User: The target is a DDE-type integrase/transposase/recombinase from Burkholderia.

Target sequence: MPDEKRSFVAEHAGSIWYGDVLHGPTLLLNGRRRKVYLVSLMDDASRLIAHSAFCLSENALEIEGVLKQALMRRGIPGKLVVDNGSAYRSATLQGICARLGIRLVHCQPYQPTSKGKLERWHRTLRSLFLAELDTTHIRELGDLNARLWAWIETIYHQSRHSALGEHTPLSRYQQ

Starting minibinder: MDPEAVAEARRLYAKLKEMEEKGEVNESDPGYKNVLLFLLAAVDQILGIEPDPEAVKAIKAMPSSEIFKEAKELVKKLE

A model of the two together, with the target as the first chain:
């Protein structure tokens, strides 16, 4: 029974998430060369990944799917900050956010402060996940994502993050 | 109506309906409720129903079983 929790779930109001897409490598998936895209939503305060997934495109439906999973796992944020990319400008995404009470904010070009946290995440992902990935044994997108999710939960969320002092993303998120 | 958006909403509804039929839903699960809210938001957008902050507040206060009933009726309008 989660009745004496610090109301962590009930206090998700006002949370800020950042969204971005990393262009990933080309992999041999189901016998075909496919470029993958990493779609990520990150919690601003804790650097916790609300959800992230490799996708076969960066269109609006892929972004909406990641948002759905993040909402299921982490609650509904008050604000979602994204770049000016065309997929984030879709009427469908804007409408879903409005109807969920999520303030969707598009970063202006050349505003580096909102990009720094996501750029740090992407650098960490490249250097610690992609660089160590044995792509010769990845045959399906689902296998790639299962490895990503295991790494996020067992390594990234559990490791101290220099921007958080002595905290991990998970320990900071739980406060 | 955007046909890709319609197809995605119908796929999500079909998955949630299957979960309801199998008894795999927990009325108090906030994650399940959030996915239902996502479905309603997507369908409202497809149908051109204007956002209404008071309606958003009211729907978020509803139990999941009532939200599912609303989703069921709205998804019929996509056909």
């Amino acid at each position: 029974m989660p009745d004496e929790k610090r109301s962590f779930v009930a206090e998700h109001a006002g949370s800020i998430w950042y969204g971005d897409v990393l262009h990933g490598p080309t992999l041999l998936l189901n016998g075909r060369r496919r470029k993958v895209y990493l779609v990520s939503l990150m919690d601003d305060a804790s650097r916790l990944i609300a959800h992230s997934a490799f996708c076969l495109s960066e269109n609006a439906l892929e972004i909406e799917g990641v948002l759905k999973q993040a909402l299921m796992r982490r609650g509904i944020p008050g604000k979602l900050v994204v770049d000016n990319g065309s997929a984030y400008r879709s009427a469908t995404l804007q409408g879903i956010c409005a109807r969920l009470g999520i303030r969707l904010v598009h970063c202006q070009p050349y505003q580096p402060t909102s990009k720094g946290k996501l750029e740090r995440w992407h650098r960490t992902l490249r250097s610690l996940f992609l660089a160590e990935l044995d792509t010769t044994h990845i045959r399906e997108l689902g296998d790639l994502n299962a490895r990503l999710w295991a790494w996020i939960e067992t390594i990234y969320h559990q490791s101290r993050h220099s921007a958080l002092g002595e905290h991990t993303p998970l320990s900071r998120y739980q406060q | 109506m955007d046909p890709e958006a319609v197809a995605e909403a119908r796929r999500l509804y079909a998955k949630l309906k299957e979960m309801e039929e199998k008894g795999e839903v927990n009325e108090s699960d906030p994650g399940y409720k959030n996915v239902l809210l996502f479905l309603l938001a997507a369908v409202d957008q497809i149908l051109g129903i204007e956002p209404d902050p008071e309606a958003v507040k009211a729907i978020k206060a509803m139990p999941s079983s009532e939200i599912f009933k609303e989703a069921k009726e709205l998804v019929k309008k996509l056909e």

Expert: Every structure and binding outcome here comes from computation, not from experimental measurement.

User: How does E4N look for binding?

Expert: Poor; predicted binding deteriorates. Glu4, in the binder's first helix, rests against the target's Leu61, while the shorter Asn4 hardly reaches it. Glutamate's extra methylene probably helps cover that leucine. The starting design remains the incumbent.

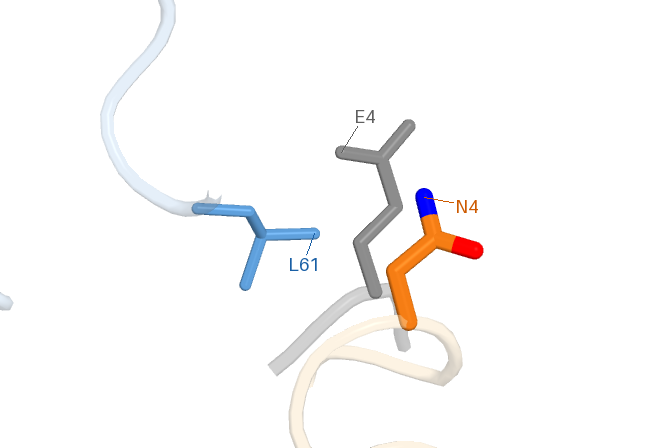
E4N beside the target's Leu61, with the old side chain in gray, the new one in orange and target residues in blue. Dashes in these pictures mark polar contacts in a single prediction; the text follows the consensus of the predictions, so the two can differ.

User: What happens to affinity for the target when L37M is introduced?

Expert: Predicted affinity holds steady. Leu37, in the binder's second helix, only grazes the target's Ile76 and Leu100. The flexible Met37 settles against Leu100, but the binder's Lys60 stops packing there, so gain and loss may cancel. The incumbent keeps Leu37.

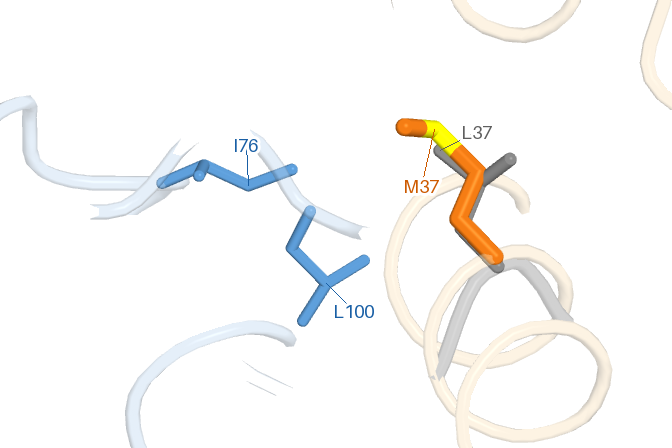
L37M with the target's Ile76 and Leu100.

User: Does L37Y leave binding intact?

Expert: No, it is predicted to impair binding severely. Where leucine brushes the target's Ile76 and Leu100, tyrosine leaves the binder without a reliable placement, so there are no new contacts to read. Since methionine is tolerated, the rigid, bulky ring or its hydroxyl may be the problem. The swap is dropped.

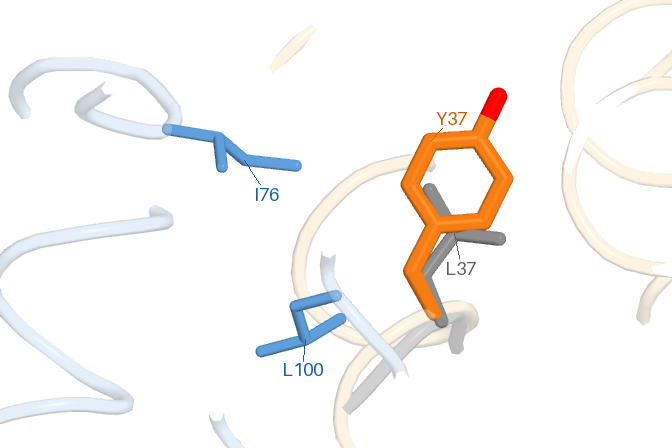
L37Y with the target's Ile76 and Leu100.

User: Does G31I make this binder stickier to the target?

Expert: No, far less sticky in the model. Gly31, in the binder's second helix, just skims the target's Met72, and with Ile31 no trustworthy complex emerges. A branched side chain may not fit, or the binder's backbone may need glycine's freedom here. Gly31 stays.

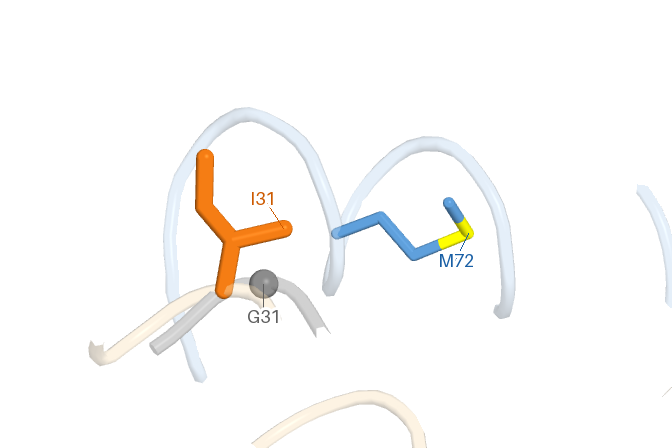
G31I with the target's Met72.

User: How does V35W look for binding?

Expert: Unfavorable, with weaker binding predicted. Val35, in the binder's second helix, lies against the target's Met72. Trp35 keeps that contact, and also packs against the target's Lys68 and hydrogen-bonds to its backbone. Elsewhere, however, the binder's Ala42 loses the target's Ile96, and its Lys60 no longer packs against Leu100. The large indole may gain locally while shifting the rest of the binder. The incumbent stands.

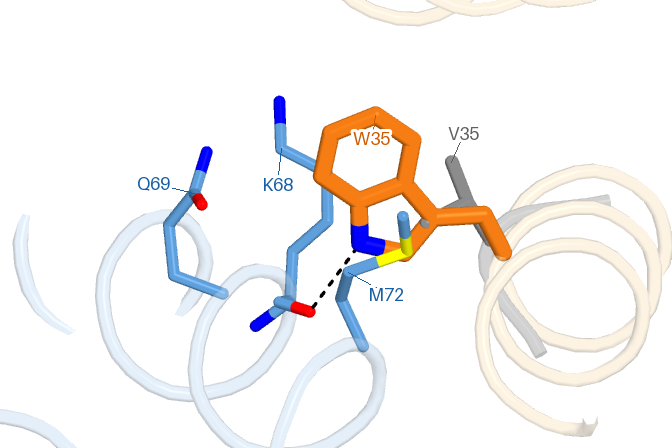
V35W with the target's Lys68, Gln69 and Met72.

User: What happens to affinity with F38E?

Expert: Predicted affinity falls steeply. Phe38, midway along the binder's second helix, sits against the target's Glu64, Lys68 and Ile96. With Glu38, the model cannot settle on a bound arrangement. The likely cost is replacing a hydrophobic ring with a charge that is hard to bury, close to the already negative Glu64. Phe38 is retained.

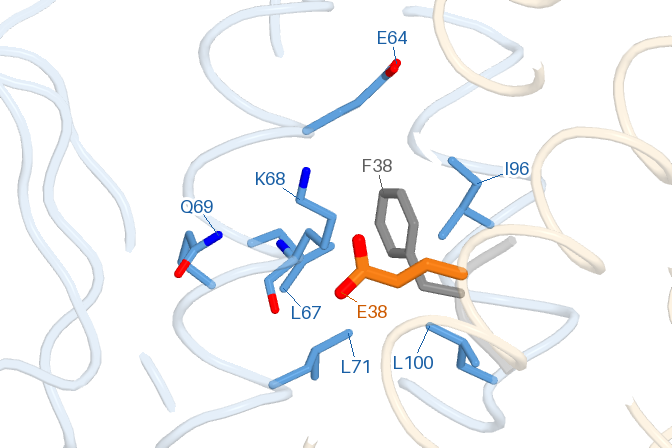
F38E laid onto the earlier design's pose, with the target's Glu64, Leu67, Lys68, Gln69, Leu71, Ile96 and Leu100.

User: Does A42L leave binding intact?

Expert: Yes, and it improves predicted binding. Position 42 is a helical turn beyond the binder's Phe38, and both alanine and leucine there touch the target's Ile96. With the partner unchanged, the contacts alone don't explain the gain, though leucine plausibly buries more of that hydrophobic side chain. This design becomes the incumbent.

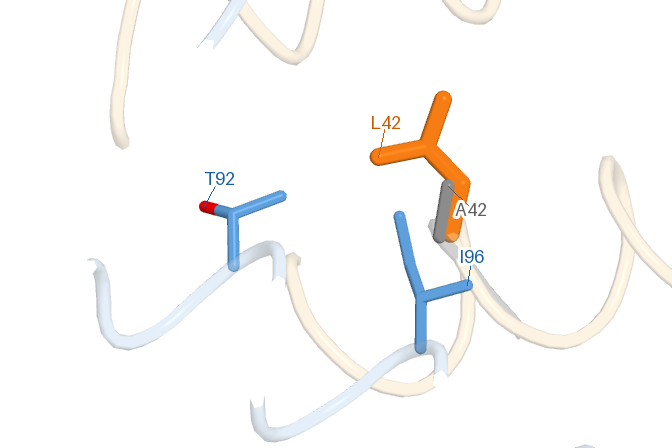
A42L with the target's Thr92 and Ile96.

User: Do F38W and P51E together make the binder stickier?

Expert: No, it is expected to be less sticky. Trp38 keeps phenylalanine's partners on the target and adds Leu67 and Leu71. Glu51, in the loop after the binder's second helix, packs against the target's Ala98 and Arg99 as proline does, and adds a salt bridge to Arg99.

Other contacts rearrange. The binder's Glu8 trades the target's Leu61 for a salt bridge with Lys68, and its Val56 reaches Leu100. Meanwhile, the binder's Leu12 and Gln45 lose the target's Lys68 and Thr92, respectively. Those losses may outweigh the gains, but neither swap can be blamed alone, and neither is kept.

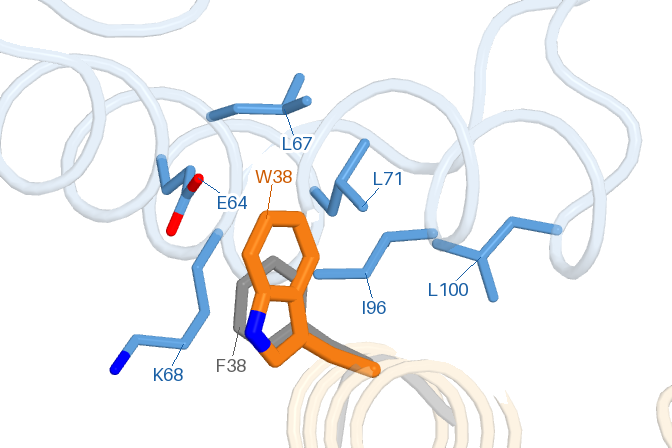
F38W with the target's Glu64, Leu67, Lys68, Leu71, Ile96 and Leu100.

User: How do Q45H and K60R look as a pair?

Expert: Very promising: predicted binding improves greatly. Gln45, late in the binder's second helix, hydrogen-bonds to the target's Arg99 and the backbone of Ala91. His45 gives up those bonds and lies across Ala91, Thr92, Gly95 and Arg99, a surface that may suit a flat ring.

In the binder's third helix, Arg60 keeps lysine's hydrogen bond to the backbone of the target's Leu100, but packs against Ile76 instead of Leu100. The binder's Asp44 also loses touch with the target's Arg99. The credit can't be divided between the swaps, and both join Leu42 in the new incumbent.

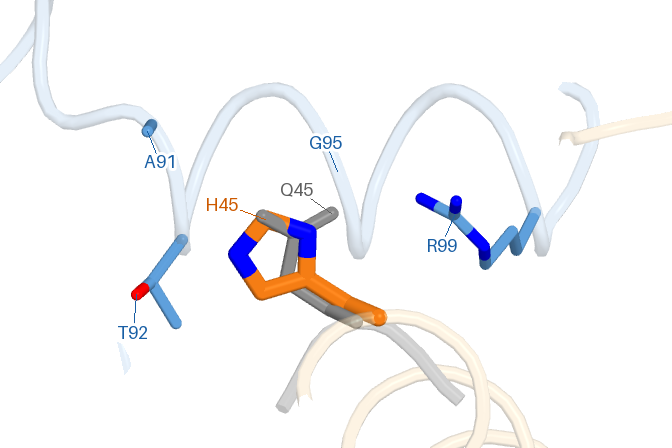
Q45H with the target's Ala91, Thr92, Gly95 and Arg99.

User: What does P51A do to affinity?

Expert: Computed affinity stays about the same. Ala51 touches the target's Ala98 and Arg99 just as Pro51 does, suggesting that this binder loop can manage without proline's ring. With no clear gain, the incumbent keeps Pro51.

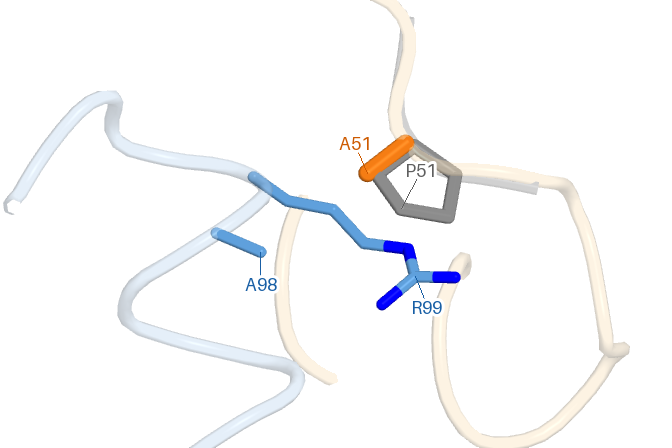
P51A with the target's Ala98 and Arg99.

User: Does H45N leave binding intact?

Expert: No, it impairs binding in the prediction. The binder's Asn45 still meets the target's Gly95 and Arg99, and gains a hydrogen bond to Arg99, but loses histidine's contacts with Ala91 and Thr92. Covering that stretch of target helix seems to matter more than the added bond. His45 stays.

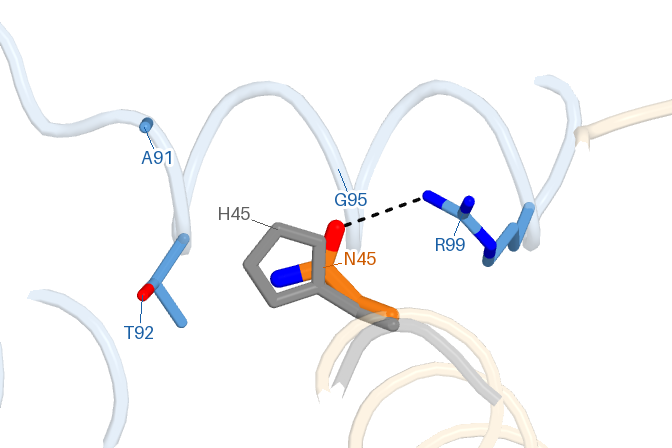
H45N with the target's Ala91, Thr92, Gly95 and Arg99.

User: Does N34Q make the binder stickier?

Expert: No, it is modelled as much less sticky. Asn34, in the binder's second helix, packs against the target's Leu71 and Ile76 and hydrogen-bonds to the Leu71 backbone. Gln34 spreads onto Met72 and Gly75 as well, but loses the hydrogen bond. One extra methylene probably carries the amide out of position, and the wider contact doesn't compensate. The incumbent is unchanged.

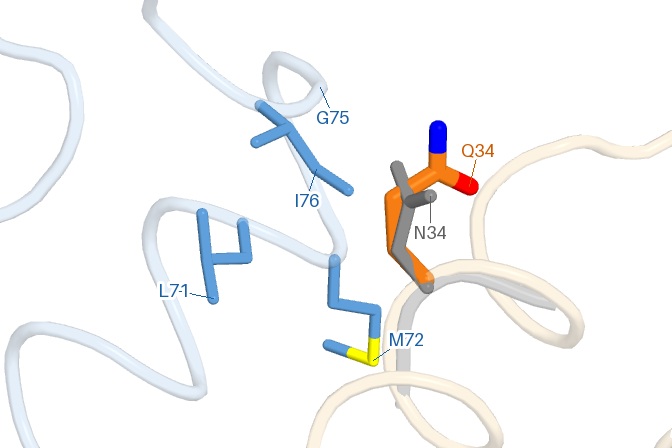
N34Q with the target's Leu71, Met72, Gly75 and Ile76.

User: How does A5H look for binding?

Expert: Promising, with stronger binding predicted. Ala5, in the binder's first helix, has no lasting contact with the target. His5 reaches the target's Leu61, Glu64 and Thr92, and hydrogen-bonds to Glu64. The binder's His45 also gains a hydrogen bond to the target's Arg99. An imidazole offers both a packing surface and a hydrogen-bond donor, which likely suits this partly hydrophobic, partly acidic patch. His5 is carried into the new incumbent.

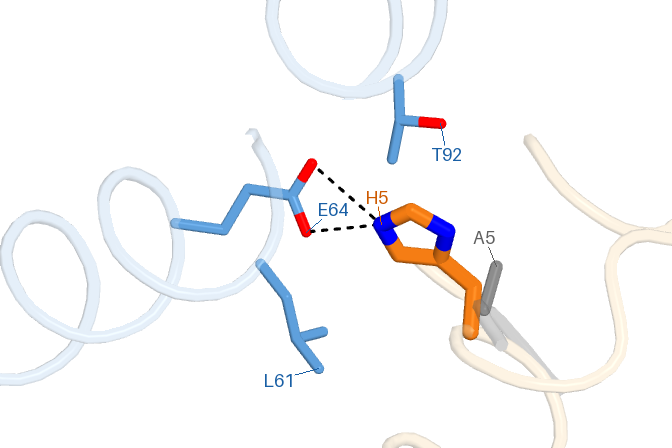
A5H with the target's Leu61, Glu64 and Thr92.

User: What happens to affinity when F38D is introduced?

Expert: It drops sharply in the prediction. In the incumbent, Phe38 nestles among the target's Glu64, Lys68, Leu71 and Ile96, whereas Asp38 yields no credible complex. As with glutamate, losing the ring and putting an acid against a largely hydrophobic surface is the probable cause. Phe38 remains.

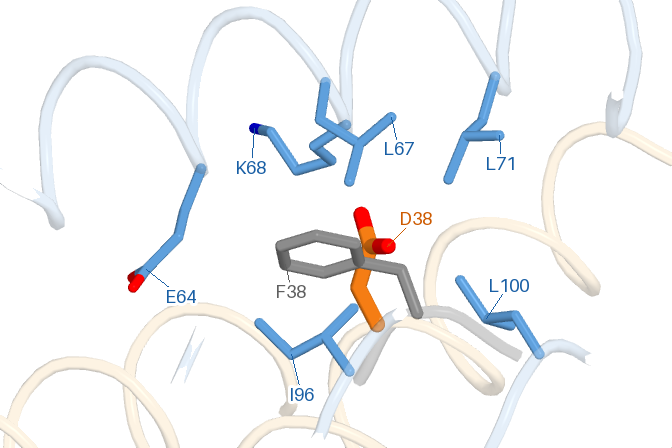
F38D laid onto the earlier design's pose, with the target's Glu64, Leu67, Lys68, Leu71, Ile96 and Leu100.

User: Does R60N leave binding intact?

Expert: No, predicted binding suffers heavily. The binder's Arg60 lies against the target's Ile76 and hydrogen-bonds to the Leu100 backbone. Asn60 does neither, bonding to the target's Arg99 instead. The binder's Leu42 also loses the target's Ile96, and its His45 loses both packing and hydrogen bonding with Arg99. A long side chain at position 60 may help keep the neighboring helix seated. The swap is discarded.

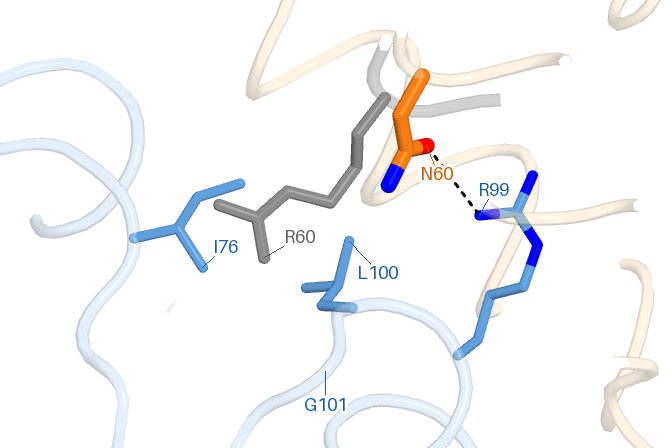
R60N with the target's Ile76, Arg99, Leu100 and Gly101.

User: Which design is best overall, and what does this target want from a binder?

Expert: The best carries A5H, A42L, Q45H and K60R. It is predicted to bind far better than the start, with a confidently modelled interface.

Final sequence: MDPEHVAEARRLYAKLKEMEEKGEVNESDPGYKNVLLFLLALVDHILGIEPDPEAVKAIRAMPSSEIFKEAKELVKKLE

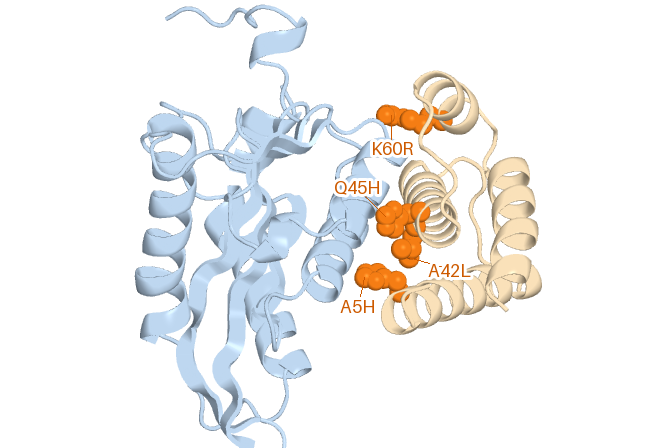
The whole final complex, with the target in pale blue, the binder in pale orange and side chains that differ from the start as orange spheres.

The predictions favor a hydrophobic center on the binder's second helix, with Phe38 against the target's Leu71 and Ile96, Leu42 on Ile96, and a compact Val35 by Met72.

Around that center, they favor polar side chains of the right reach. The binder's Asn34 bonds to the backbone of the target's Leu71, and its long Arg60 to that of Leu100. Its His45 covers the target's helix between Ala91 and Arg99, while its His5 meets Leu61 and Glu64. Binder positions 37 and 51 allow modest changes, to methionine and alanine respectively.

The predictions argue against acids at binder position 38, bulky replacements at 31, 35 and 37, lengthening Asn34, and shortening positions 4, 45 or 60 to asparagine. They also give little reward for new local contacts that come at the expense of established ones.